A minibinder against a DUF1697 domain-containing protein

The starting design was a helical minibinder of 68 residues that lay with its third and fourth helices against a loop-rich surface of its target, a DUF1697 domain-containing protein from Christiangramia. All structures and binding effects described here were predicted by computation, and none was measured experimentally.

Target sequence: MRTHIAILRGINVGGKRKVLMKDLKEVFEKLEFKNVQTYIQSGNIIFDAEKKLSNSSIERQIEDAMASKYDFQVSVIVRTSDQLKKIITENPFQPIENIKKHYLVFLKDKPAAEHVSLIEKTDSDDSFRIVDDHIYVRYASRYSDSKLSNNFFENKLKVPASTRNWKTLHKLLEISNSK

Starting binder sequence: DEEARRDVLRYIAEFFEENGMPALFREFRRRYGGRSADEQIDAFQETVSKFVSPAKLEGLRLELLALL

This is the structural model for those sequences.
């Protein structure tokens, strides 16, 4: 068994795509994942799965189960707890002086090099760095006031994406280590 | 918890004030002020989805979730 984190895209948004965390836990338990724990309504799940299962295989299982239960599709990104630890420690914008200005964008796939080259030309006061299938973002002011939104990254990179604040990442790692 | 509920409600109050909508905040507080932080975030998103862009809504949502 290996500990994983699942990141769900776009649930409980704008009064739509409603998913109760209790029901989400049951979905994961029916897939025979172990030690399932949810964290906040944005859809972050810590769980154990067999080591032979790839992240993409686990993503597909969860996506299919969600599509069977709900009348909408949910894009899912899975990382191991070891991968999350590496992501956190390799943040190029250290030291973090204001945690509220730091976010991570999980990418479902590694974006094409041509899309990365084009998006890196973006003129903004915000800073970002694309590393493999993640984007580290440091906002000059508030996330909600920036054009560098989750949709911006998805549209430019042509890859499904899910964004989480830095406090959430640390909490997910903490939960994964307490098992 | 009580602190998260207070922080969320203050964020929502500031948003409506900044956008010239104090009456909407008064109605929101009347209807949802006693609800949990999670319920307040859900209700707020539904309320503002009518007049903010999808990108702005996502940003407000992520900022509010950081208060939990």
């Amino acid at each position: 068994m290996r500990t994983h984190i699942a990141i769900l895209r776009g649930i409980n948004v704008g009064g739509k795509r409603k998913v109760l965390m209790k029901d989400l836990k049951e979905v994961f338990e029916k897939l025979e994942f172990k030690n399932v724990q949810t964290y906040i309504q944005s859809g972050n799940i810590i769980f154990d799965a067999e080591k032979k299962l790839s992240n993409s295989s686990i993503e597909r299982q969860i996506e299919d189960a969600m599509a069977s239960k709900y009348d909408f599709q949910v894009s899912v990104i899975v990382r191991t707890s070891d991968q999350l630890k590496k992501i956190i420690t390799e943040n190029p914008f250290q030291p973090i002086e204001n945690i509220k200005k730091h976010y991570l964008v999980f990418l479902k796939d590694k974006p094409a090099a041509e899309h990365v080259s084009l998006i890196e030309k973006t003129d903004s006061d915000d800073s970002f760095r694309i590393v493999d299938d993640h984007i580290y973002v440091r906002y000059a002011s508030r996330y909600s006031d920036s054009k560098l939104s989750n949709n911006f990254f998805e549209n430019k990179l042509k890859v499904p994406a899910s964004t989480r604040n830095w406090k959430t990442l640390h909490k997910l790692l903490e939960i994964s280590n307490s098992k | 918890d009580e602190e998260a509920r207070r922080d969320v409600l203050r964020y929502i109050a500031e948003f409506f004030e900044e956008n010239g909508m104090p009456a909407l905040f008064r109605e929101f507080r009347r209807r949802y002020g006693g609800r949990s932080a999670d319920e307040q975030i859900d209700a707020f998103q539904e309320t503002v989805s009518k007049f903010v862009s999808p990108a702005k809504l996502e940003g407000l949502r992520l900022e509010l979730l950081a208060l939990l």

Helix 3 met the target's loop from Asn12 to Gly15, along with Lys18 and Gln41. Helix 4 ran across the target's Arg142 to Asp145 and reached Ile40, Ser42, Asn165 and Lys167. Each step mutated the baseline, meaning the best design up to that point, and its mutations were carried forward only if they improved on it.

1. The first mutation was arginine 61 to glutamine, in helix 4. The arginine had hydrogen-bonded to the target backbone at Ile11 and Asn12 and rested against Val13. The predicted effect was positive, and Gln61 entered the baseline. It kept both backbone bonds, while binder Ser49 and Leu57 settled against target Gly14 and binder Glu58 paired with Arg9. A shorter, neutral donor may have let the helices sit closer to this loop.

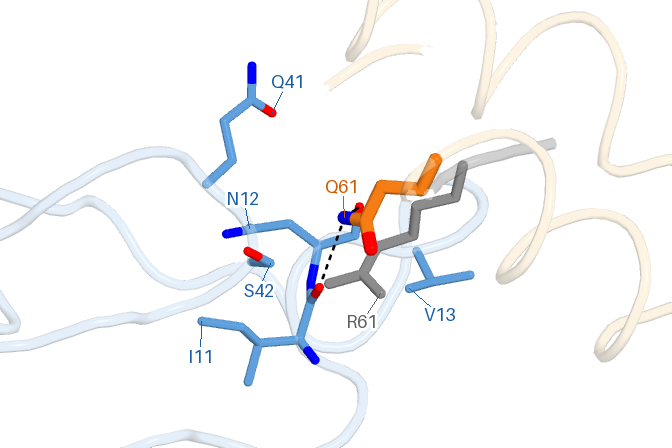
Arginine 61 to glutamine beside target Ile11, Asn12 and Val13, with the old side chain gray, the new one orange and target residues blue. Throughout, dashed lines are the polar contacts of just the one model drawn; the discussion ignores those that don't recur across predictions.

2. This step combined glutamate 46 to methionine, in helix 3, with glutamate 58 to isoleucine, in helix 4. Glu46 had grazed the target's Gly14 and Gly15, and Glu58 had formed a salt bridge with Arg9. Together they had a negative predicted effect. Met46 lay against Gly15 and Ile58 against Val13, but hydrophobic side chains may have been poorly suited to such polar surroundings.

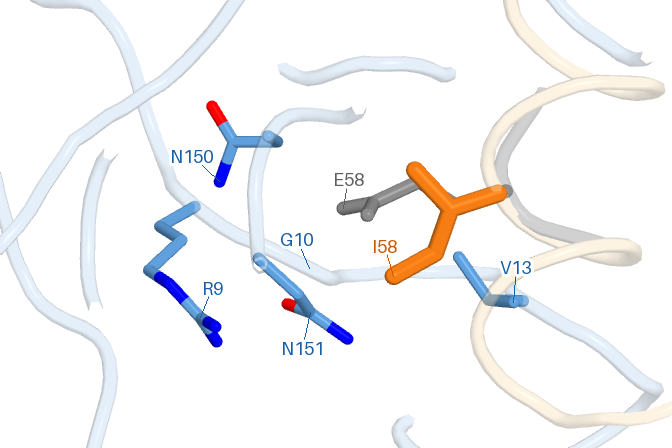
Glutamate 58 to isoleucine, near target Arg9, Val13 and Asn150.

3. Glutamate 58 to arginine was paired with leucine 62 to glutamine, replacing the partner of target Arg9 and a helix 4 side chain seated on Tyr143 and Thr163. The predicted effect was negative. Arg58 touched Val13 but brought its positive charge close to Arg9, and Gln62 retained only Tyr143. Repulsion, reduced hydrophobic contact or both could have been responsible.

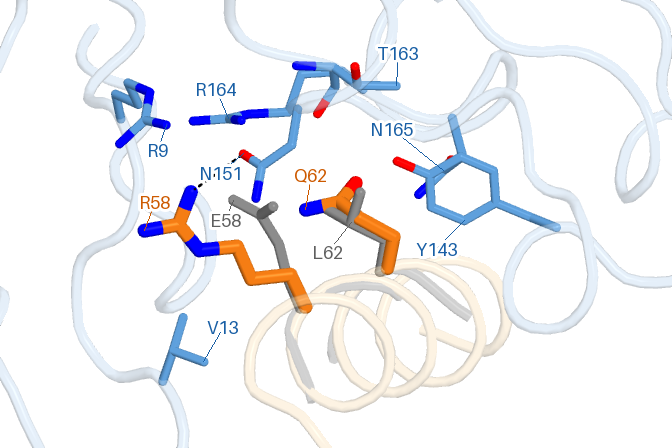
Leucine 62 to glutamine and glutamate 58 to arginine, with target Arg9, Val13, Tyr143 and Thr163.

4. Helix 4 next received alanine 55 to serine and leucine 60 to asparagine. Ala55 had only brushed target Asn151, whereas Leu60 had leaned on Ser144. The predicted effect was strongly negative. The binder could no longer be placed reliably, so no contacts explained the result. Asparagine, which forms helices less readily than leucine, may have unsettled the fold.

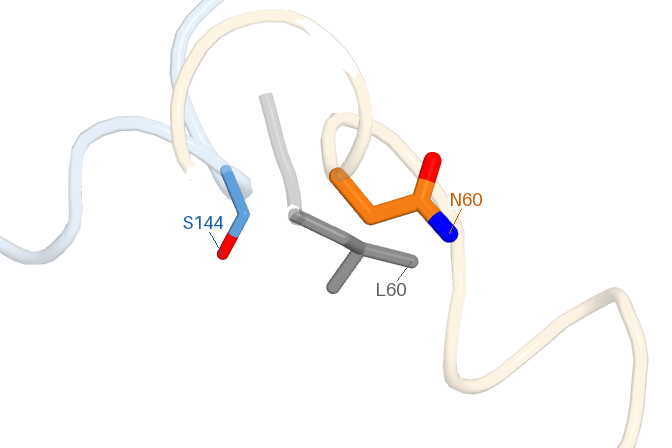
Leucine 60 to asparagine, with target Ser144.

5. Aspartate 38 to serine, in helix 3, accompanied alanine 66 to aspartate, in helix 4. The original residues had hydrogen-bonded through their backbones to target Gln41 and Lys167 respectively, and Ala66 had also touched Asn165. With a positive predicted effect, both mutations were retained. Those contacts persisted, while binder Asp42 moved to target Gln41 and binder Glu46 took over its salt bridge with Lys18. This rearrangement, or the acid newly placed near Lys167, may have helped.

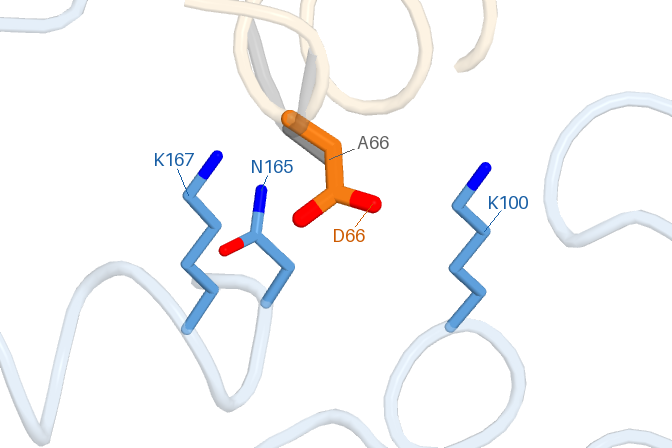
Alanine 66 to aspartate, near target Lys100, Asn165 and Lys167.

6. Two helix 3 mutations followed, aspartate 42 to threonine and glutamine 45 to threonine. Asp42 had hydrogen-bonded to target Gln41, and Gln45 to the backbone of Gly14. Here the predicted effect was negative. Both threonines preserved those bonds, but binder Ser49 and Leu57 left Gly14, and Gln61 lost its bond to target Ile11. The branched side chains perhaps altered how the helices met the loop.

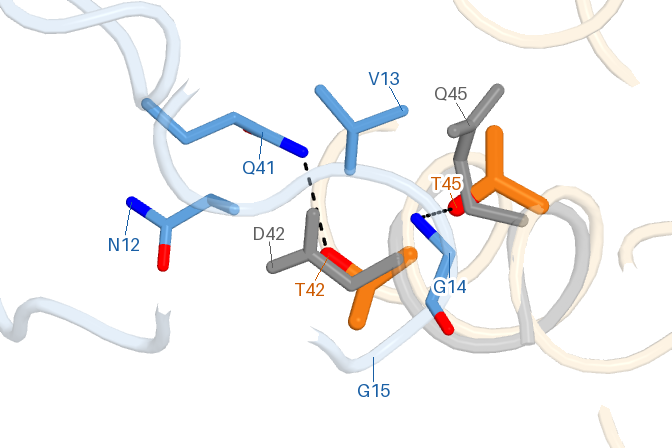
Glutamine 45 and aspartate 42, each mutated to threonine, with target Gly14 and Gln41.

7. Glutamine 45 to leucine was tried with leucine 62 to tyrosine. Gln45 had bonded to the target's Gly14 backbone, and Leu62 had nestled among Tyr103, Tyr143 and Thr163. The pair produced a negative predicted effect. Leu45 could not supply the hydrogen bond, Tyr62 lost contact with Tyr103, and binder Glu46 separated from Lys18. Any of these losses might have contributed.

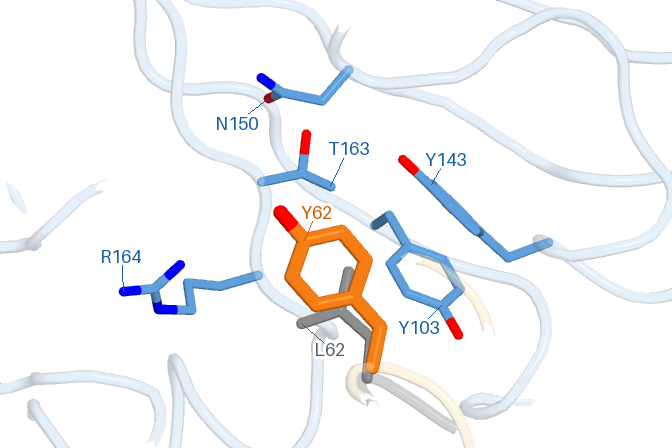
Leucine 62 to tyrosine, among target Tyr103, Tyr143 and Thr163.

8. Four mutations spanned helix 4 and the tail: proline 54 to glutamate, alanine 55 to aspartate, glycine 59 to methionine and leucine 68 to glutamine. On the target, Pro54 had skimmed Val13, Ala55 had just reached Asn151, Gly59 had grazed Tyr143 and Ser144, and Leu68 had rested on Ile40. The predicted effect was positive, and all four joined the baseline. Asp55 hydrogen-bonded to Ser149 and Asn151, while Met59 extended across Tyr143, Ser144, Ser146 and Ser149. Gln68 bonded through its backbone to Lys167, and Glu54 remained peripheral. The wider contact at positions 55 and 59 offered a plausible explanation, although no mutation was tested alone.

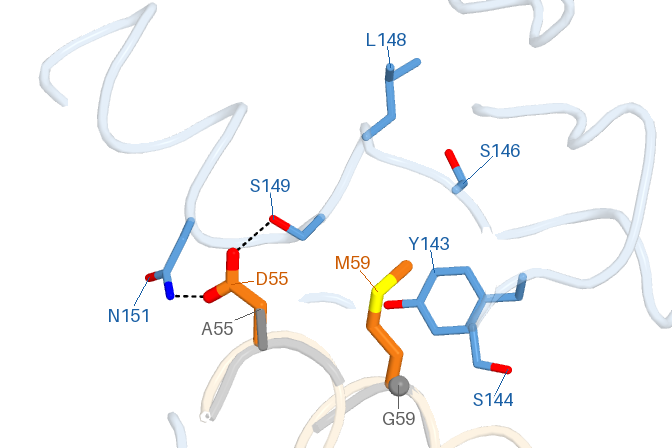
Glycine 59 to methionine and alanine 55 to aspartate, with target Tyr143, Ser144, Ser146, Ser149 and Asn151.

9. Glutamate 46 to lysine was combined with methionine 59 to glycine. Glu46 had touched target Gly15 and paired with Lys18, and Met59 had covered Tyr143 and the nearby serines. A negative predicted effect followed. Both replacements made only glancing contact, so the cost probably came from the charge reversal near Lys18, the space vacated by methionine, or both.

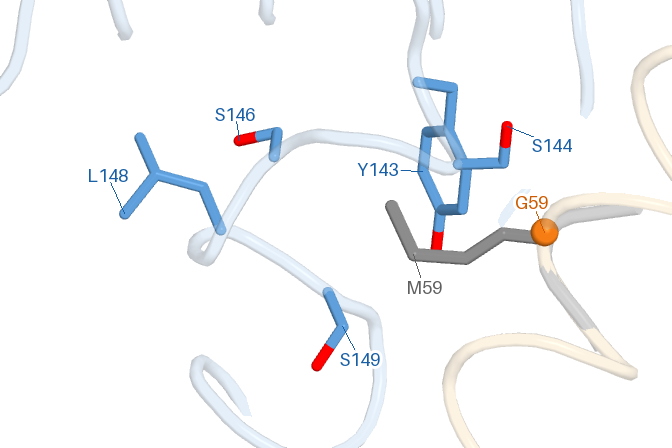
Methionine 59 to glycine, opposite target Tyr143, Ser144, Ser146 and Ser149.

10. This step introduced glutamate 46 to glutamine, leucine 60 to methionine, leucine 62 to phenylalanine and glutamine 68 to arginine. Their target partners had included, respectively, Lys18, Ser144, the patch around Tyr103 and Tyr143, and Lys167. The combined predicted effect was negative. Gln46 lacked the salt bridge, Met60 scarcely reached Ser144, Phe62 shifted to Ser42 and Arg164, and Arg68 bonded to Gln41. Among several possible causes, the aromatic ring may have fitted the leucine's site poorly.

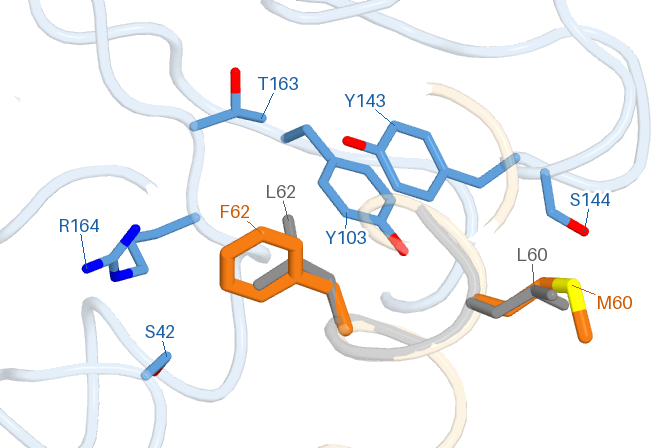
Leucine 62 to phenylalanine and leucine 60 to methionine, with target Ser42, Tyr103, Tyr143, Ser144 and Arg164.

11. Another set comprised glutamate 46 to arginine, lysine 56 to tyrosine, leucine 57 to glutamine and glutamine 68 to phenylalanine. Glu46 and Lys56 had formed salt bridges with target Lys18 and Asp145, Leu57 had touched Gly14, and Gln68 had bonded to Lys167. The predicted effect proved strongly negative. Arg46 lay against Gly15, Tyr56 lay against Ser144, Gln57 bonded to the Gly14 backbone, and Phe68 kept the backbone bond to Lys167. Losing both salt bridges and hydrogen bonds from helix 3 probably outweighed the return of binder Asp42 to Lys18.

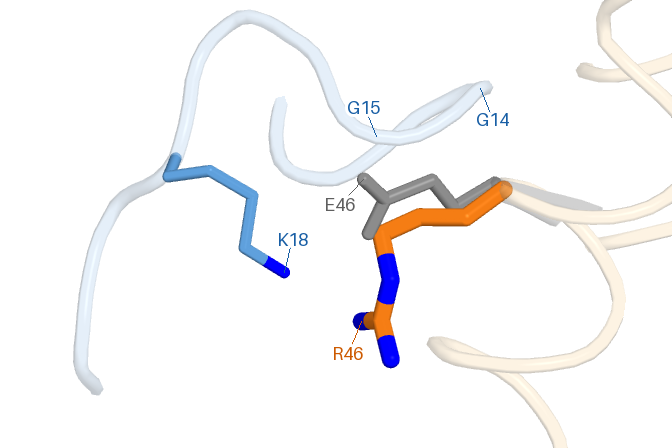
Glutamate 46 to arginine, near target Gly14, Gly15 and Lys18.

12. Lysine 56 to phenylalanine was tested alone. From helix 4, the lysine had bonded to the target's Ser144 backbone and paired with Asp145. Its replacement had a negative predicted effect. Phe56 still touched Ser144 but made neither polar interaction, and binder Leu60 drew away from Ser144. This suggested that the site favored a charged hydrogen-bond donor over bulk.

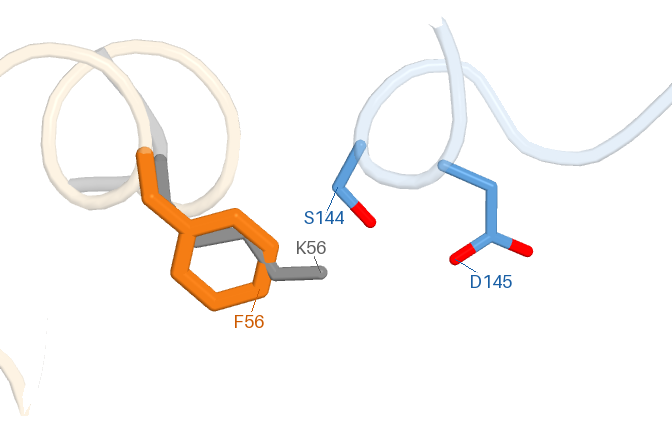
Lysine 56 to phenylalanine, beside target Ser144 and Asp145.

13. Aspartate 55 to tyrosine came with glutamate 58 to aspartate. Asp55 had hydrogen-bonded to target Ser149 and Asn151, and Glu58 had reached Arg9 and Val13. The predicted effect was negative. Tyr55 merely rested on Asn151, Asp58 only brushed Val13 and Asn150, and binder Glu46 lost Gly15 and Lys18. The tyrosine may have been too large, or the aspartate too short.

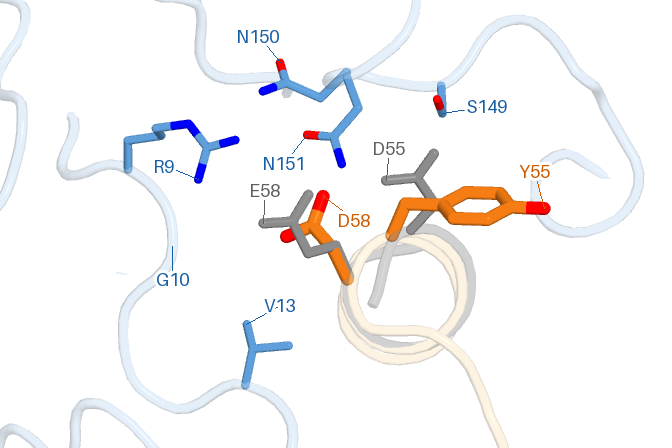
Aspartate 55 to tyrosine and glutamate 58 to aspartate, with target Arg9, Val13, Ser149 and Asn151.

14. Leucine 65 to glutamine altered a helix 4 residue lying across target Ile40, Gln41 and Ser42. This single mutation gave a negative predicted effect. Gln65 kept Ile40 and hydrogen-bonded to Ser42, but binder Ser38 and Gln61 lost their bonds to Gln41 and Ile11. The new polar contact apparently did not compensate for leucine's broader fit.

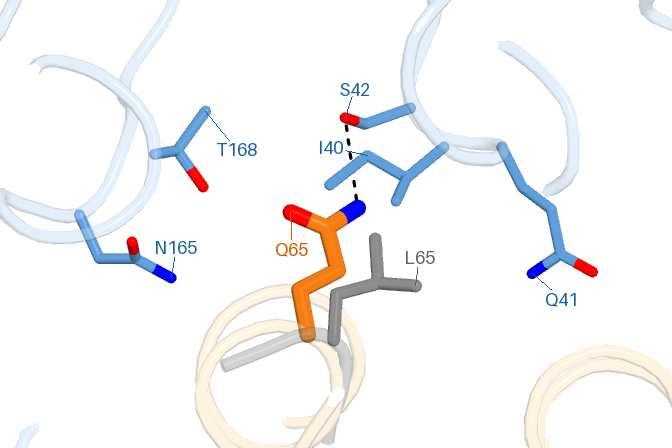
Leucine 65 to glutamine, with target Ile40, Gln41 and Ser42.

15. Glutamate 58 to glutamine removed the charge from the residue touching target Arg9 and Val13. The predicted effect was essentially neutral, and the baseline kept glutamate. Gln58 lost the salt bridge but stayed against Val13, suggesting that side-chain length and shape mattered more here than negative charge.

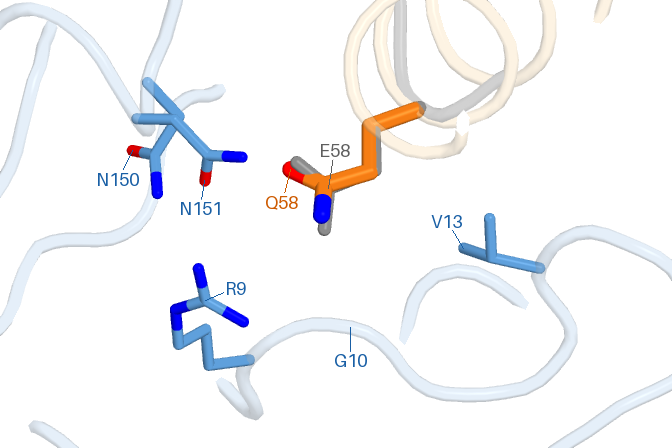
Glutamate 58 to glutamine, near target Arg9 and Val13.

The best design was the one reached in step 8, and its predicted binding was far better than that of the starting design. It carried Ser38, Glu54, Asp55, Met59, Gln61, Asp66 and Gln68, and its interface was modelled with confidence.

Final binder sequence: DEEARRDVLRYIAEFFEENGMPALFREFRRRYGGRSASEQIDAFQETVSKFVSEDKLEMLQLELLDLQ

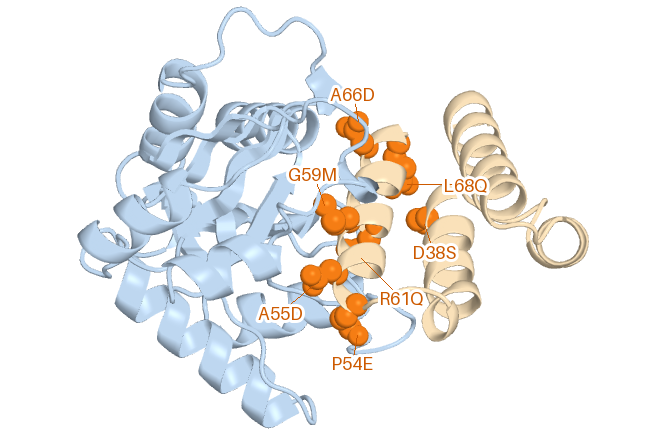
The final complex, with the target pale blue, the binder pale orange and side chains that differ from the start shown as orange spheres.

Overall, the predictions favored an interface carried by binder helix 4. Single mutations supported lysine at 56 opposite target Asp145, glutamine at 61 against the Ile11 and Asn12 backbone, and leucine at 65 across Ile40 to Ser42, while position 58 accepted glutamate or glutamine. Combined mutations pointed, less certainly, to a small hydrogen-bond acceptor at 55, methionine at 59, leucines at 60 and 62, and aspartate at 66. On helix 3 they suggested keeping glutamine at 45 for the target's Gly14 backbone and an acid at 46 for Lys18. The changes to avoid, on these predictions, were aromatic rings at 55, 56 or 62, positive charges facing target Arg9 or Lys18, and polar replacements for the leucines at 60, 62 and 65.